# Reshaping a minibinder for a Crp/Fnr family regulator

The target was a Crp/Fnr family transcriptional regulator from Halomonadaceae. Its binding site ran along a leucine-rich helical surface, bordered by strands and loops bearing charged side chains.

Target sequence: MNTPICPPDSSSTDLLFKPKQLRELVHGVPWLGELDDDEVTSLLEDSELRALKTREWLFRQDAPAHWLYIVINGAVRLARSAGDGRLATIRCVERGGTLGELSMVSSAGVYLYSAEALRRTHVLAIPAQRCREIMDRQPVCRAEFMSRLALELTERLEDLALLTQADAMSRLVSYILRQLPAGRSKSPRVVRLSIPKRWLAAQLAMTPETLSRLLAKLRDGGVISIDRQRLVVLDEQKLRDAMLADD

Starting binder, 93 residues: MSPEMREILRLMREVRREVREMRDVANRSSGPARRRRLEQLDVMEVMQDIMEGLTFILSDPGLDPRVRRRYQRLLLSLHRYFNRIVREIRASL

Predicted complex (target, then binder):
């Protein structure tokens, strides 16, 4: 009946994504980009497709890390447990980004973050042991992984520096400026706000209500325009001038 | 061991002690800055995990010496900046 359109085995996750698409996804990861065709084929044979529902946990901080993941579509929030039991959002990961790879620097082989789907998400699950073997054997892949670690450190330093600012508007402005491409241009420049406002507010150490109010203030002042997740910086100098010394 | 790696290890020991003390203080604290301080400490702890891991990778005798030296210098710069920020935050407690 629907065999040409929907074969009986189409419920298998393998039929949701073409092999070429998965190969491109693997090659798009810098620390896997040097794998030849045979190595990618071998890696994919040991890999699995996983589907996540909204708010489903893919893995938890400190759990044994048997799998690393590449996001095929959707979005995943990475979070870390604070000492008071709350989960702090570190960042969000979308198509082409990796999850769980930082476990390779854990001596106990555990996840450093928890991962939660923000919406319906598909990921490619890759055996962590295979990734460790690649790092052990291939100096270029290992060097690219060290670049990944250095990038993570740099981003966390920027987060830490941002949080030294007591004024909430200053933290928001610093975040927006950080998302802009390198180099300065007059305007307009576009920022994509990739995470839900409640998680962004938490990342900036403010309430969602405060975040909304500050965004409205910038919009009403002609400094930015915002449409859904698209934020346009209309006047970068006015944005910088909006920083306040106190709150 | 290289001078850079020796300094990295020294800075790691120093900051680990400081962050632990700061976490204890923040857990007992109240007031308007508490949320921000807890977020800062969460970030500091993640950074410590990653810095320790990178230090472990840099200790691998099979690593290309030029790659090792480049990343030792980068990691040292990151540690110095990290320690400066940690001291600034601690001073505000």
């Amino acid at each position: 009946m629907n065999t040409p359109i929907c074969p009986p085995d189409s419920s298998s996750t393998d039929l949701l994504f073409k092999p070429k698409q998965l190969r491109e996804l693997v090659h798009g990861v810098p620390w896997l980009g040097e794998l030849d065709d045979d190595e990618v084929t071998s890696l994919l044979e040991d890999s699995e497709l996983r589907a996540l529902k909204t708010r489903e946990w893919l893995f938890r901080q400190d759990a044994p890390a048997h799998w690393l993941y590449i996001v095929i579509n959707g979005a995943v929030r990475l979070a870390r447990s604070a000492g008071d039991g709350r989960l702090a959002t570190i960042r969000c990961v979308e198509r082409g980004g990796t999850l769980g790879e930082l476990s390779m620097v854990s001596s106990a082989g555990v996840y450093l973050y928890s991962a939660e789907a923000l919406r319906r998400t598909h990921v490619l699950a890759i055996p962590a042991q295979r990734c460790r073997e690649i790092m052990d054997r291939q100096p270029v892949c290992r060097a690219e992984f060290m670049s990944r670690l250095a990038l993570e450190l740099t981003e966390r330093l920027e987060d830490l520096a941002l949080l030294t600012q007591a004024d909430a508007m200053s933290r928001l402005v610093s975040y927006i400026l950080r998302q802009l491409p390198a180099g300065r241009s007059k305007s307009p420049r576009v920022v994509r706000l990739s995470i839900p406002k409640r998680w962004l507010a938490a990342q900036l150490a403010m309430t969602p209500e405060t975040l909304s109010r500050l965004l409205a203030k910038l919009r009403d002042g002609g400094v930015i325009s915002i449409d859904r997740q698209r934020l346009v910086v209309l006047d970068e100098q006015k944005l910088r001038d909006a920083m306040l010394a106190d709150d | 061991m290289s001078p850079e790696m020796r300094e990295i290890l020294r800075l790691m020991r120093e900051v680990r002690r400081e962050v632990r003390e700061m976490r204890d203080v923040a857990n007992r604290s109240s007031g308007p800055a508490r949320r921000r301080r807890l977020e800062q400490l969460d970030v500091m702890e993640v950074m410590q995990d990653i810095m320790e891991g990178l230090t472990f990778i840099l200790s691998d005798p099979g690593l290309d010496p030029r790659v090792r030296r480049r990343y030792q210098r980068l990691l040292l710069s990151l540690h110095r900046y990290f320690n400066r920020i940690v001291r600034e935050i601690r001073a505000s407690l």

The binder's second and third helices lay against target Met146, Leu149, Leu153, Leu157 and Leu160, and the second also reached the strand carrying target Arg80. All structures were computer models, and effects on binding were predicted from them rather than measured. Each variant was compared with the template, the best design up to that point.

## D42E and E88R

Together, these replacements were predicted to boost binding greatly. Binder Asp42 had rested against target Ala82 and Ala88, whereas the longer Glu42 formed a salt bridge and a backbone hydrogen bond with target Arg80. On helix 3, binder Arg88 reached target Thr164, where glutamate had made no steady contact. Either change could have driven the gain, and both entered the template.

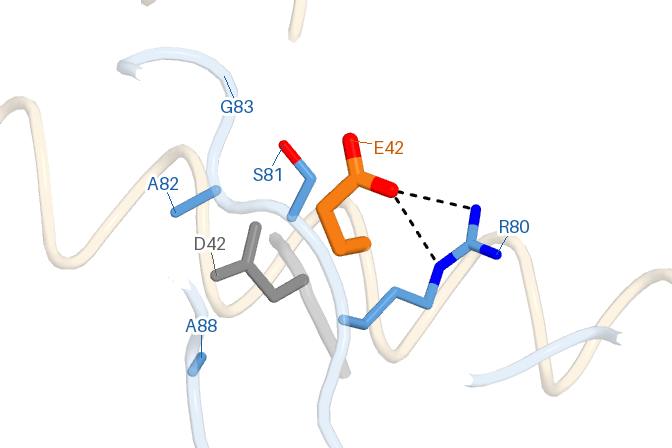
D42E near target Arg80, Ser81 and Ala82, with the old side chain gray, the new one orange and target residues blue. Each close-up shows one of several predicted models, with close polar atoms joined by dashes; only those that persist from model to model count as bonds in the text.

## V46R

V46R was predicted to impair binding severely. Binder Val46 had nestled against target Arg80 and Tyr113, but the variant could not be placed reliably. A long, positive side chain beside the target's arginine probably brought crowding and repulsion.

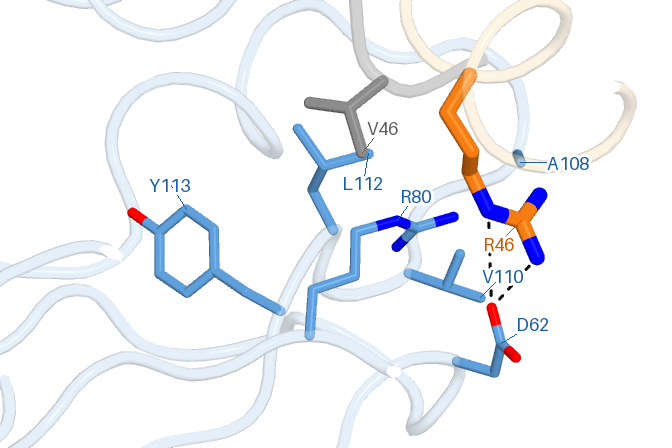
V46R beside target Arg80, Leu112 and Tyr113.

## I89V

Predicted binding was essentially unchanged by I89V. Binder Ile89 had touched target Leu160 and Thr164, while the shorter valine only grazed Thr164. This end of helix 3 seemed tolerant of trimming, though the template kept isoleucine.

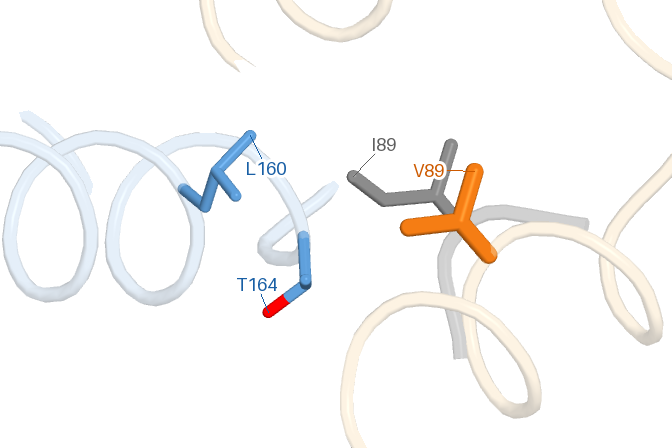
I89V with target Leu160 and Thr164.

## E42L and L54P

This pair was predicted to diminish binding sharply. Binder Leu42 gave up glutamate's salt bridge to target Arg80, and binder Pro54 lost leucine's packing against target Met146 and Leu149. Proline lacks the backbone hydrogen-bond donor that a helix uses, so it may also have distorted helix 2.

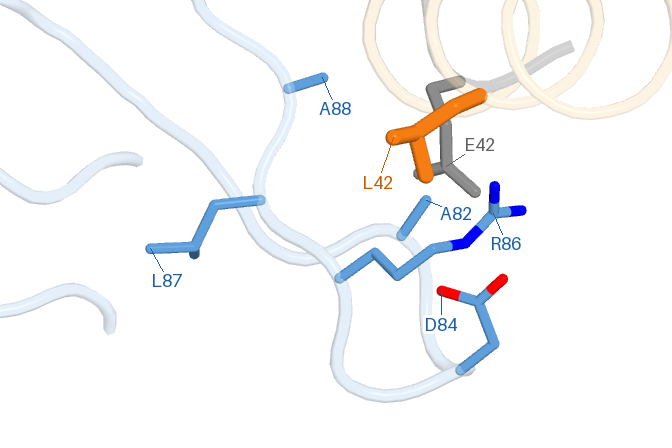
E42L near target Ala82, Arg86 and Ala88, with the old binder laid onto the new pose.

## E45R and M47V

The two replacements were predicted to impair binding greatly. Binder Glu45 had paired with target Arg80; arginine paired with target Asp62 instead, leaving its positive charge near Arg80. Binder Met47 had spanned target Leu153, Arg156 and Leu157, whereas valine met only Leu160. The binder adopted a different pose, and neither change could be blamed alone.

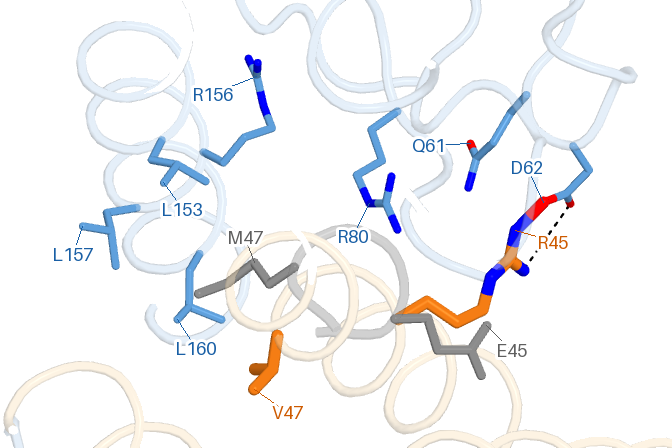
M47V and E45R among target Asp62, Arg80, Leu153 and Leu160.

## M51R

M51R was predicted to diminish binding. Both side chains touched target Leu153, but the pose shifted and binder Ile57 lost target Phe145. A charged group probably suited this oily patch less well than methionine did.

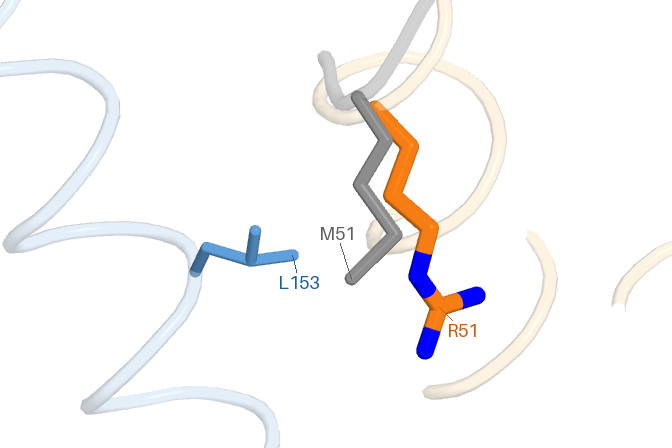
M51R next to target Leu153.

## E39D and V46A

Shortening both side chains was predicted to impair binding severely. Binder Asp39 still met target Ala88, and binder Ala46 still met target Arg80 and Tyr113, so local contacts did not explain the result. Elsewhere, helix 2 lost contacts with target Met146, Leu149 and Arg156, suggesting a looser fit.

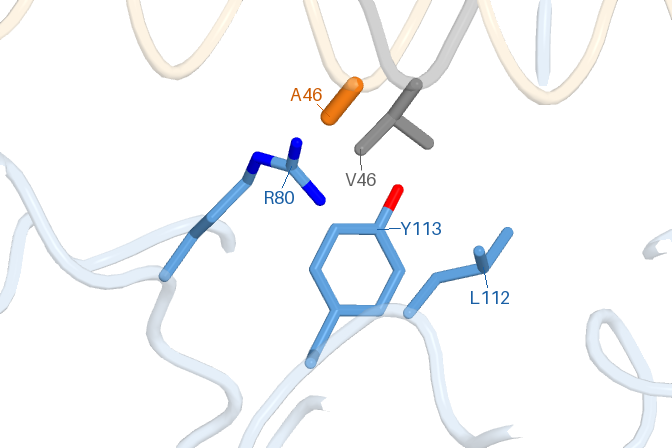
V46A with target Arg80, Leu112 and Tyr113.

## L75F

This replacement was predicted to diminish binding greatly. Binder Leu75 had only brushed target Leu153, and phenylalanine found no steady partner. The pose shifted, separating binder Val46 from target Arg80. The larger ring may have disturbed how the binder's own helices fitted together.

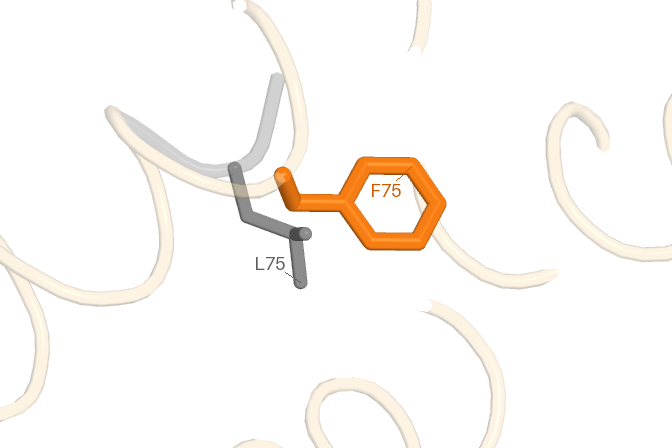
L75F with the old binder laid onto the new pose and no target residue near enough to draw.

## L38P and L63Y

Combining these was predicted to impair binding strongly. Binder Pro38 lost leucine's faint touch on target Ala82. In the binder's loop, Tyr63 traded packing on target Met146 for packing and a hydrogen bond with target Arg142. A proline within helix 2, or the lost nonpolar contact, may have outweighed that new bond.

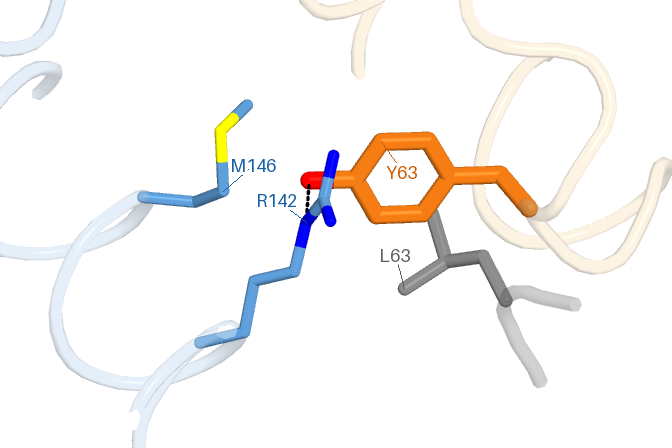
L63Y beside target Arg142 and Met146.

## R35E

The charge reversal was predicted to diminish binding. Binder Arg35 had formed a salt bridge with target Asp84 while lying against the like-charged target Arg86. Glutamate lost the bridge and scarcely reached Arg86, suggesting that the existing pairing mattered more than relief from repulsion.

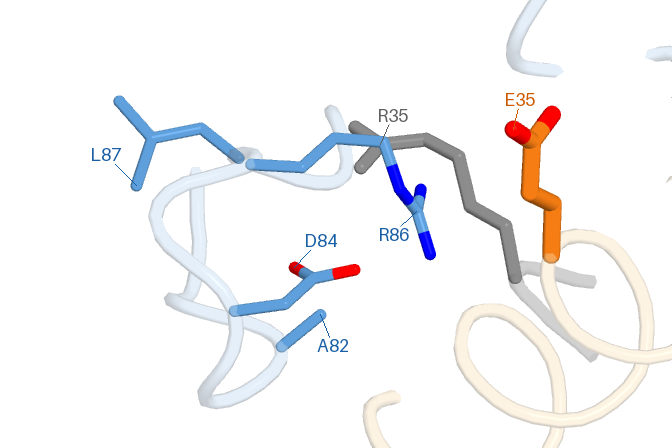
R35E near target Asp84 and Arg86.

## L38V and Q40L

This variant was predicted to impair binding severely. Binder Leu38 had skimmed target Ala82, and binder Gln40 had leaned on target Leu160. No dependable pose emerged afterward, so contacts could not explain the loss.

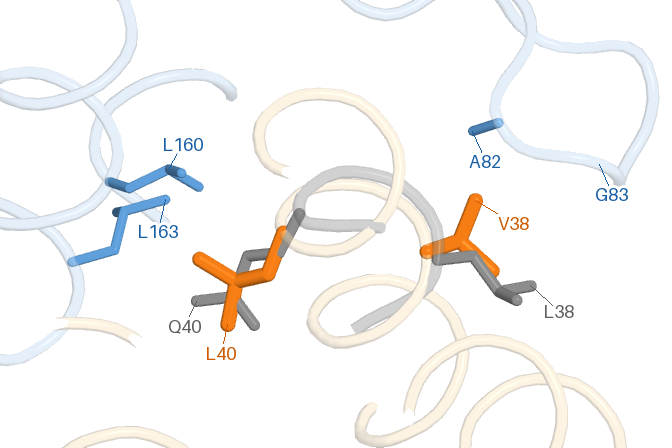
Q40L and L38V laid onto the earlier pose, near target Ala82, Leu160 and Leu163.

## I57F

I57F was predicted to diminish binding sharply. Binder Phe57 kept isoleucine's contacts with target Arg142, Phe145 and Met146 and added Val105 and Leu149. At the far end, however, binder Ile89 lost target Leu160. The ring may have acted as a wedge, touching more residues while worsening the overall fit.

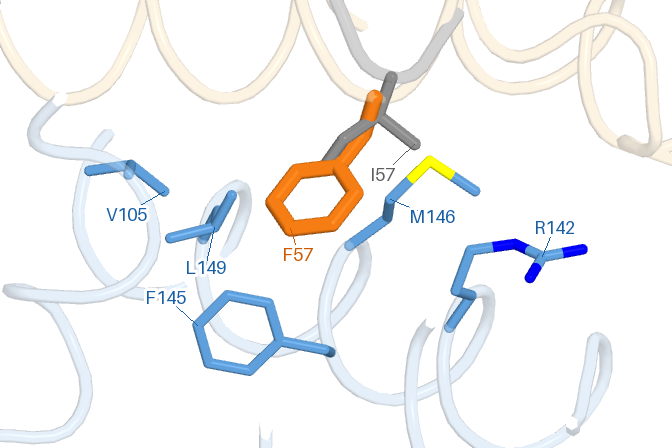
I57F among target Val105, Arg142, Phe145, Met146 and Leu149.

## L58F and Y81R

Jointly, these were predicted to impair binding greatly. Binder Phe58 stayed on target Met146, while binder Arg81 kept target Leu157 and gained a salt bridge to target Glu158. Yet binder Ile50 lost target Leu149 and Glu152, so rearranged central packing may have cost more than the bridge supplied.

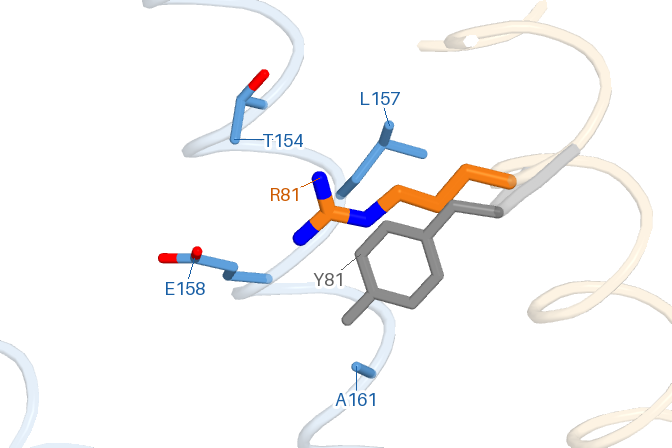
Y81R with target Leu157 and Glu158.

## Q40E and L75F

The combination was predicted to diminish binding. Binder Glu40 lost glutamine's contact with target Leu160, binder Phe75 again had no steady partner, and the pose changed. The setback was smaller than with L75F alone, for reasons the contacts did not reveal.

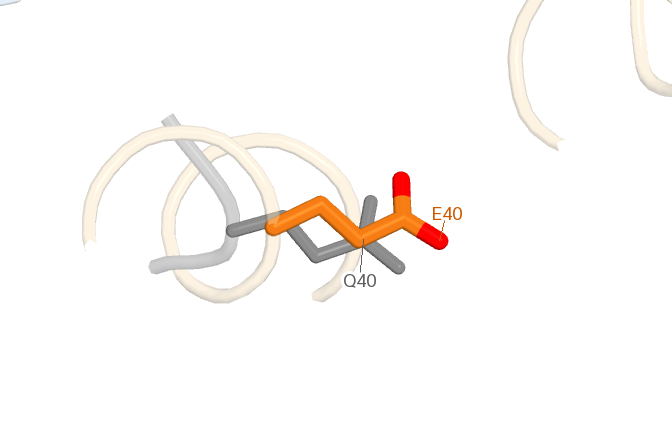
Q40E with the old binder laid onto the new pose and no target residue within drawing range.

## I85V

I85V was predicted to leave binding about the same. Binder Val85 preserved isoleucine's contacts with target Leu160 and Ala161 and also met Leu157. A smaller branched side chain apparently sufficed, but it was not carried forward.

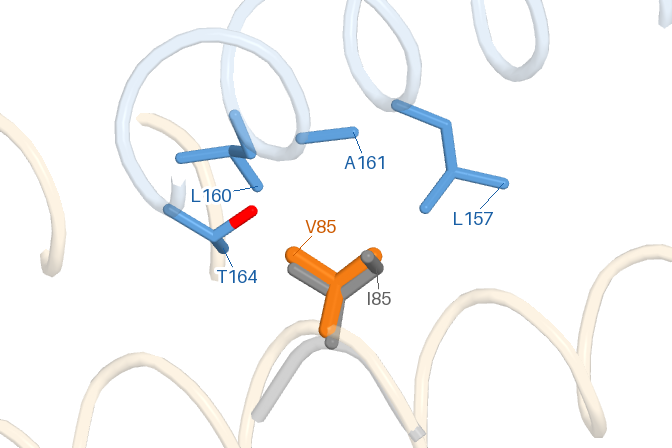
I85V beside target Leu157, Leu160 and Ala161.

## Q40L and I57R

These replacements were predicted to impair binding severely. Binder Gln40 had contacted target Leu160, and binder Ile57 had sat against target Arg142, Phe145 and Met146. The variant's placement was uncertain. Arginine plausibly suited that nonpolar, positively edged patch poorly, although Q40L had appeared in another unplaceable variant and might have contributed.

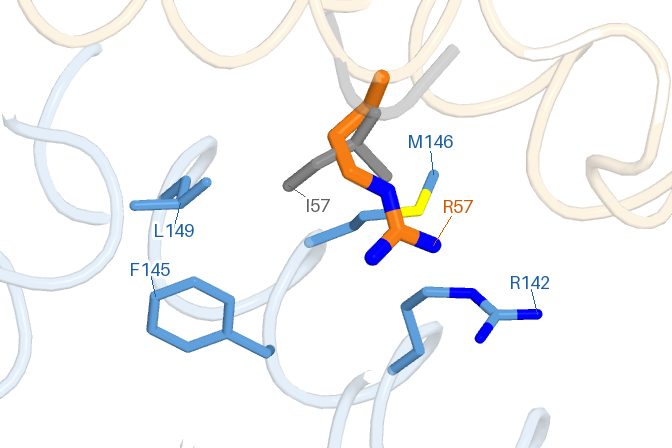
I57R laid onto the earlier pose, near target Arg142, Phe145 and Met146.

## R36L

R36L was predicted to improve binding. Binder Arg36 had touched target Ala205, whereas leucine settled against target Leu163 and Arg171. In the starting design, Arg36 had lain close to that positive Arg171, so leucine probably removed repulsion while adding nonpolar packing. This variant became the template.

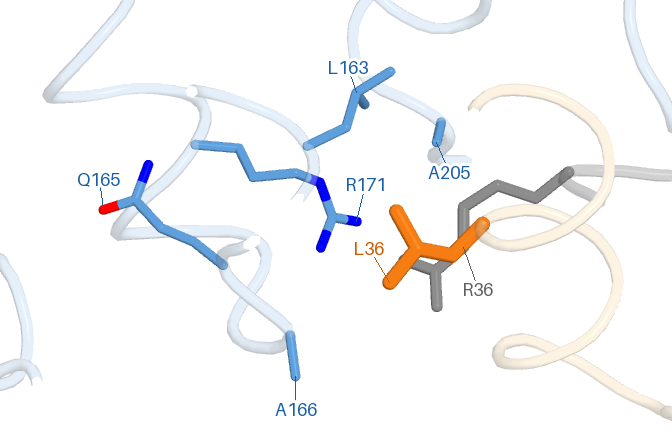
R36L with target Leu163, Arg171 and Ala205.

## R36L, D42E and E88R together

The best design carried these three replacements, which together were predicted to boost binding greatly over the start, and its interface was modelled with confidence.

Final sequence: MSPEMREILRLMREVRREVREMRDVANRSSGPARRLRLEQLEVMEVMQDIMEGLTFILSDPGLDPRVRRRYQRLLLSLHRYFNRIVRRIRASL

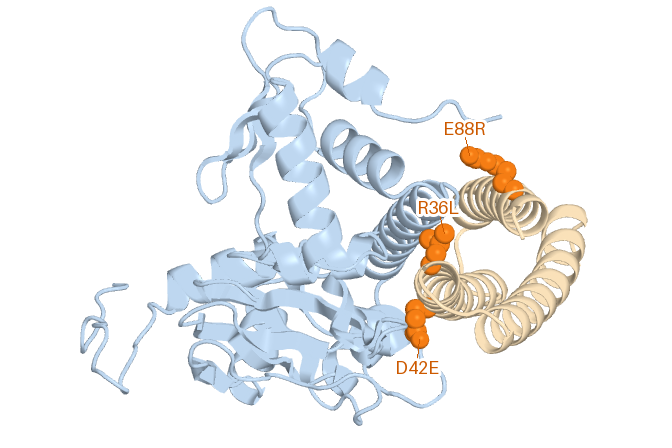
The final complex, with the target pale blue, the binder pale orange and the R36L, D42E and E88R side chains as orange spheres.

## What the target wanted from a binder

The predictions favored a nonpolar binder face along the target surface from Met146 to Leu163. Binder Val43, Met47, Ile50, Met51, Leu54 and Ile57 supplied it from helix 2, supported by Leu78, Tyr81, Phe82, Ile85 and Ile89 from helix 3. Binder positions 85 and 89 each tolerated valine, while position 46 fared best with its original valine beside target Tyr113.

At the rim, the predictions favored binder Arg35 near target Asp84 and leucine at binder position 36 beside target Leu163 and Arg171. They also favored binder Glu42 and Arg88 as a pair. In the final model, Arg88 formed a salt bridge with target Asp246, while Glu42 simply rested against target Ser81.

The changes to avoid, as modelled, were arginine at binder positions 46 and 51, phenylalanine at 57 and 75, and glutamate at 35. Proline in helix 2 was also suspect, though it was tried only alongside other replacements. Extra local contacts did not ensure better predicted binding when packing elsewhere was disturbed.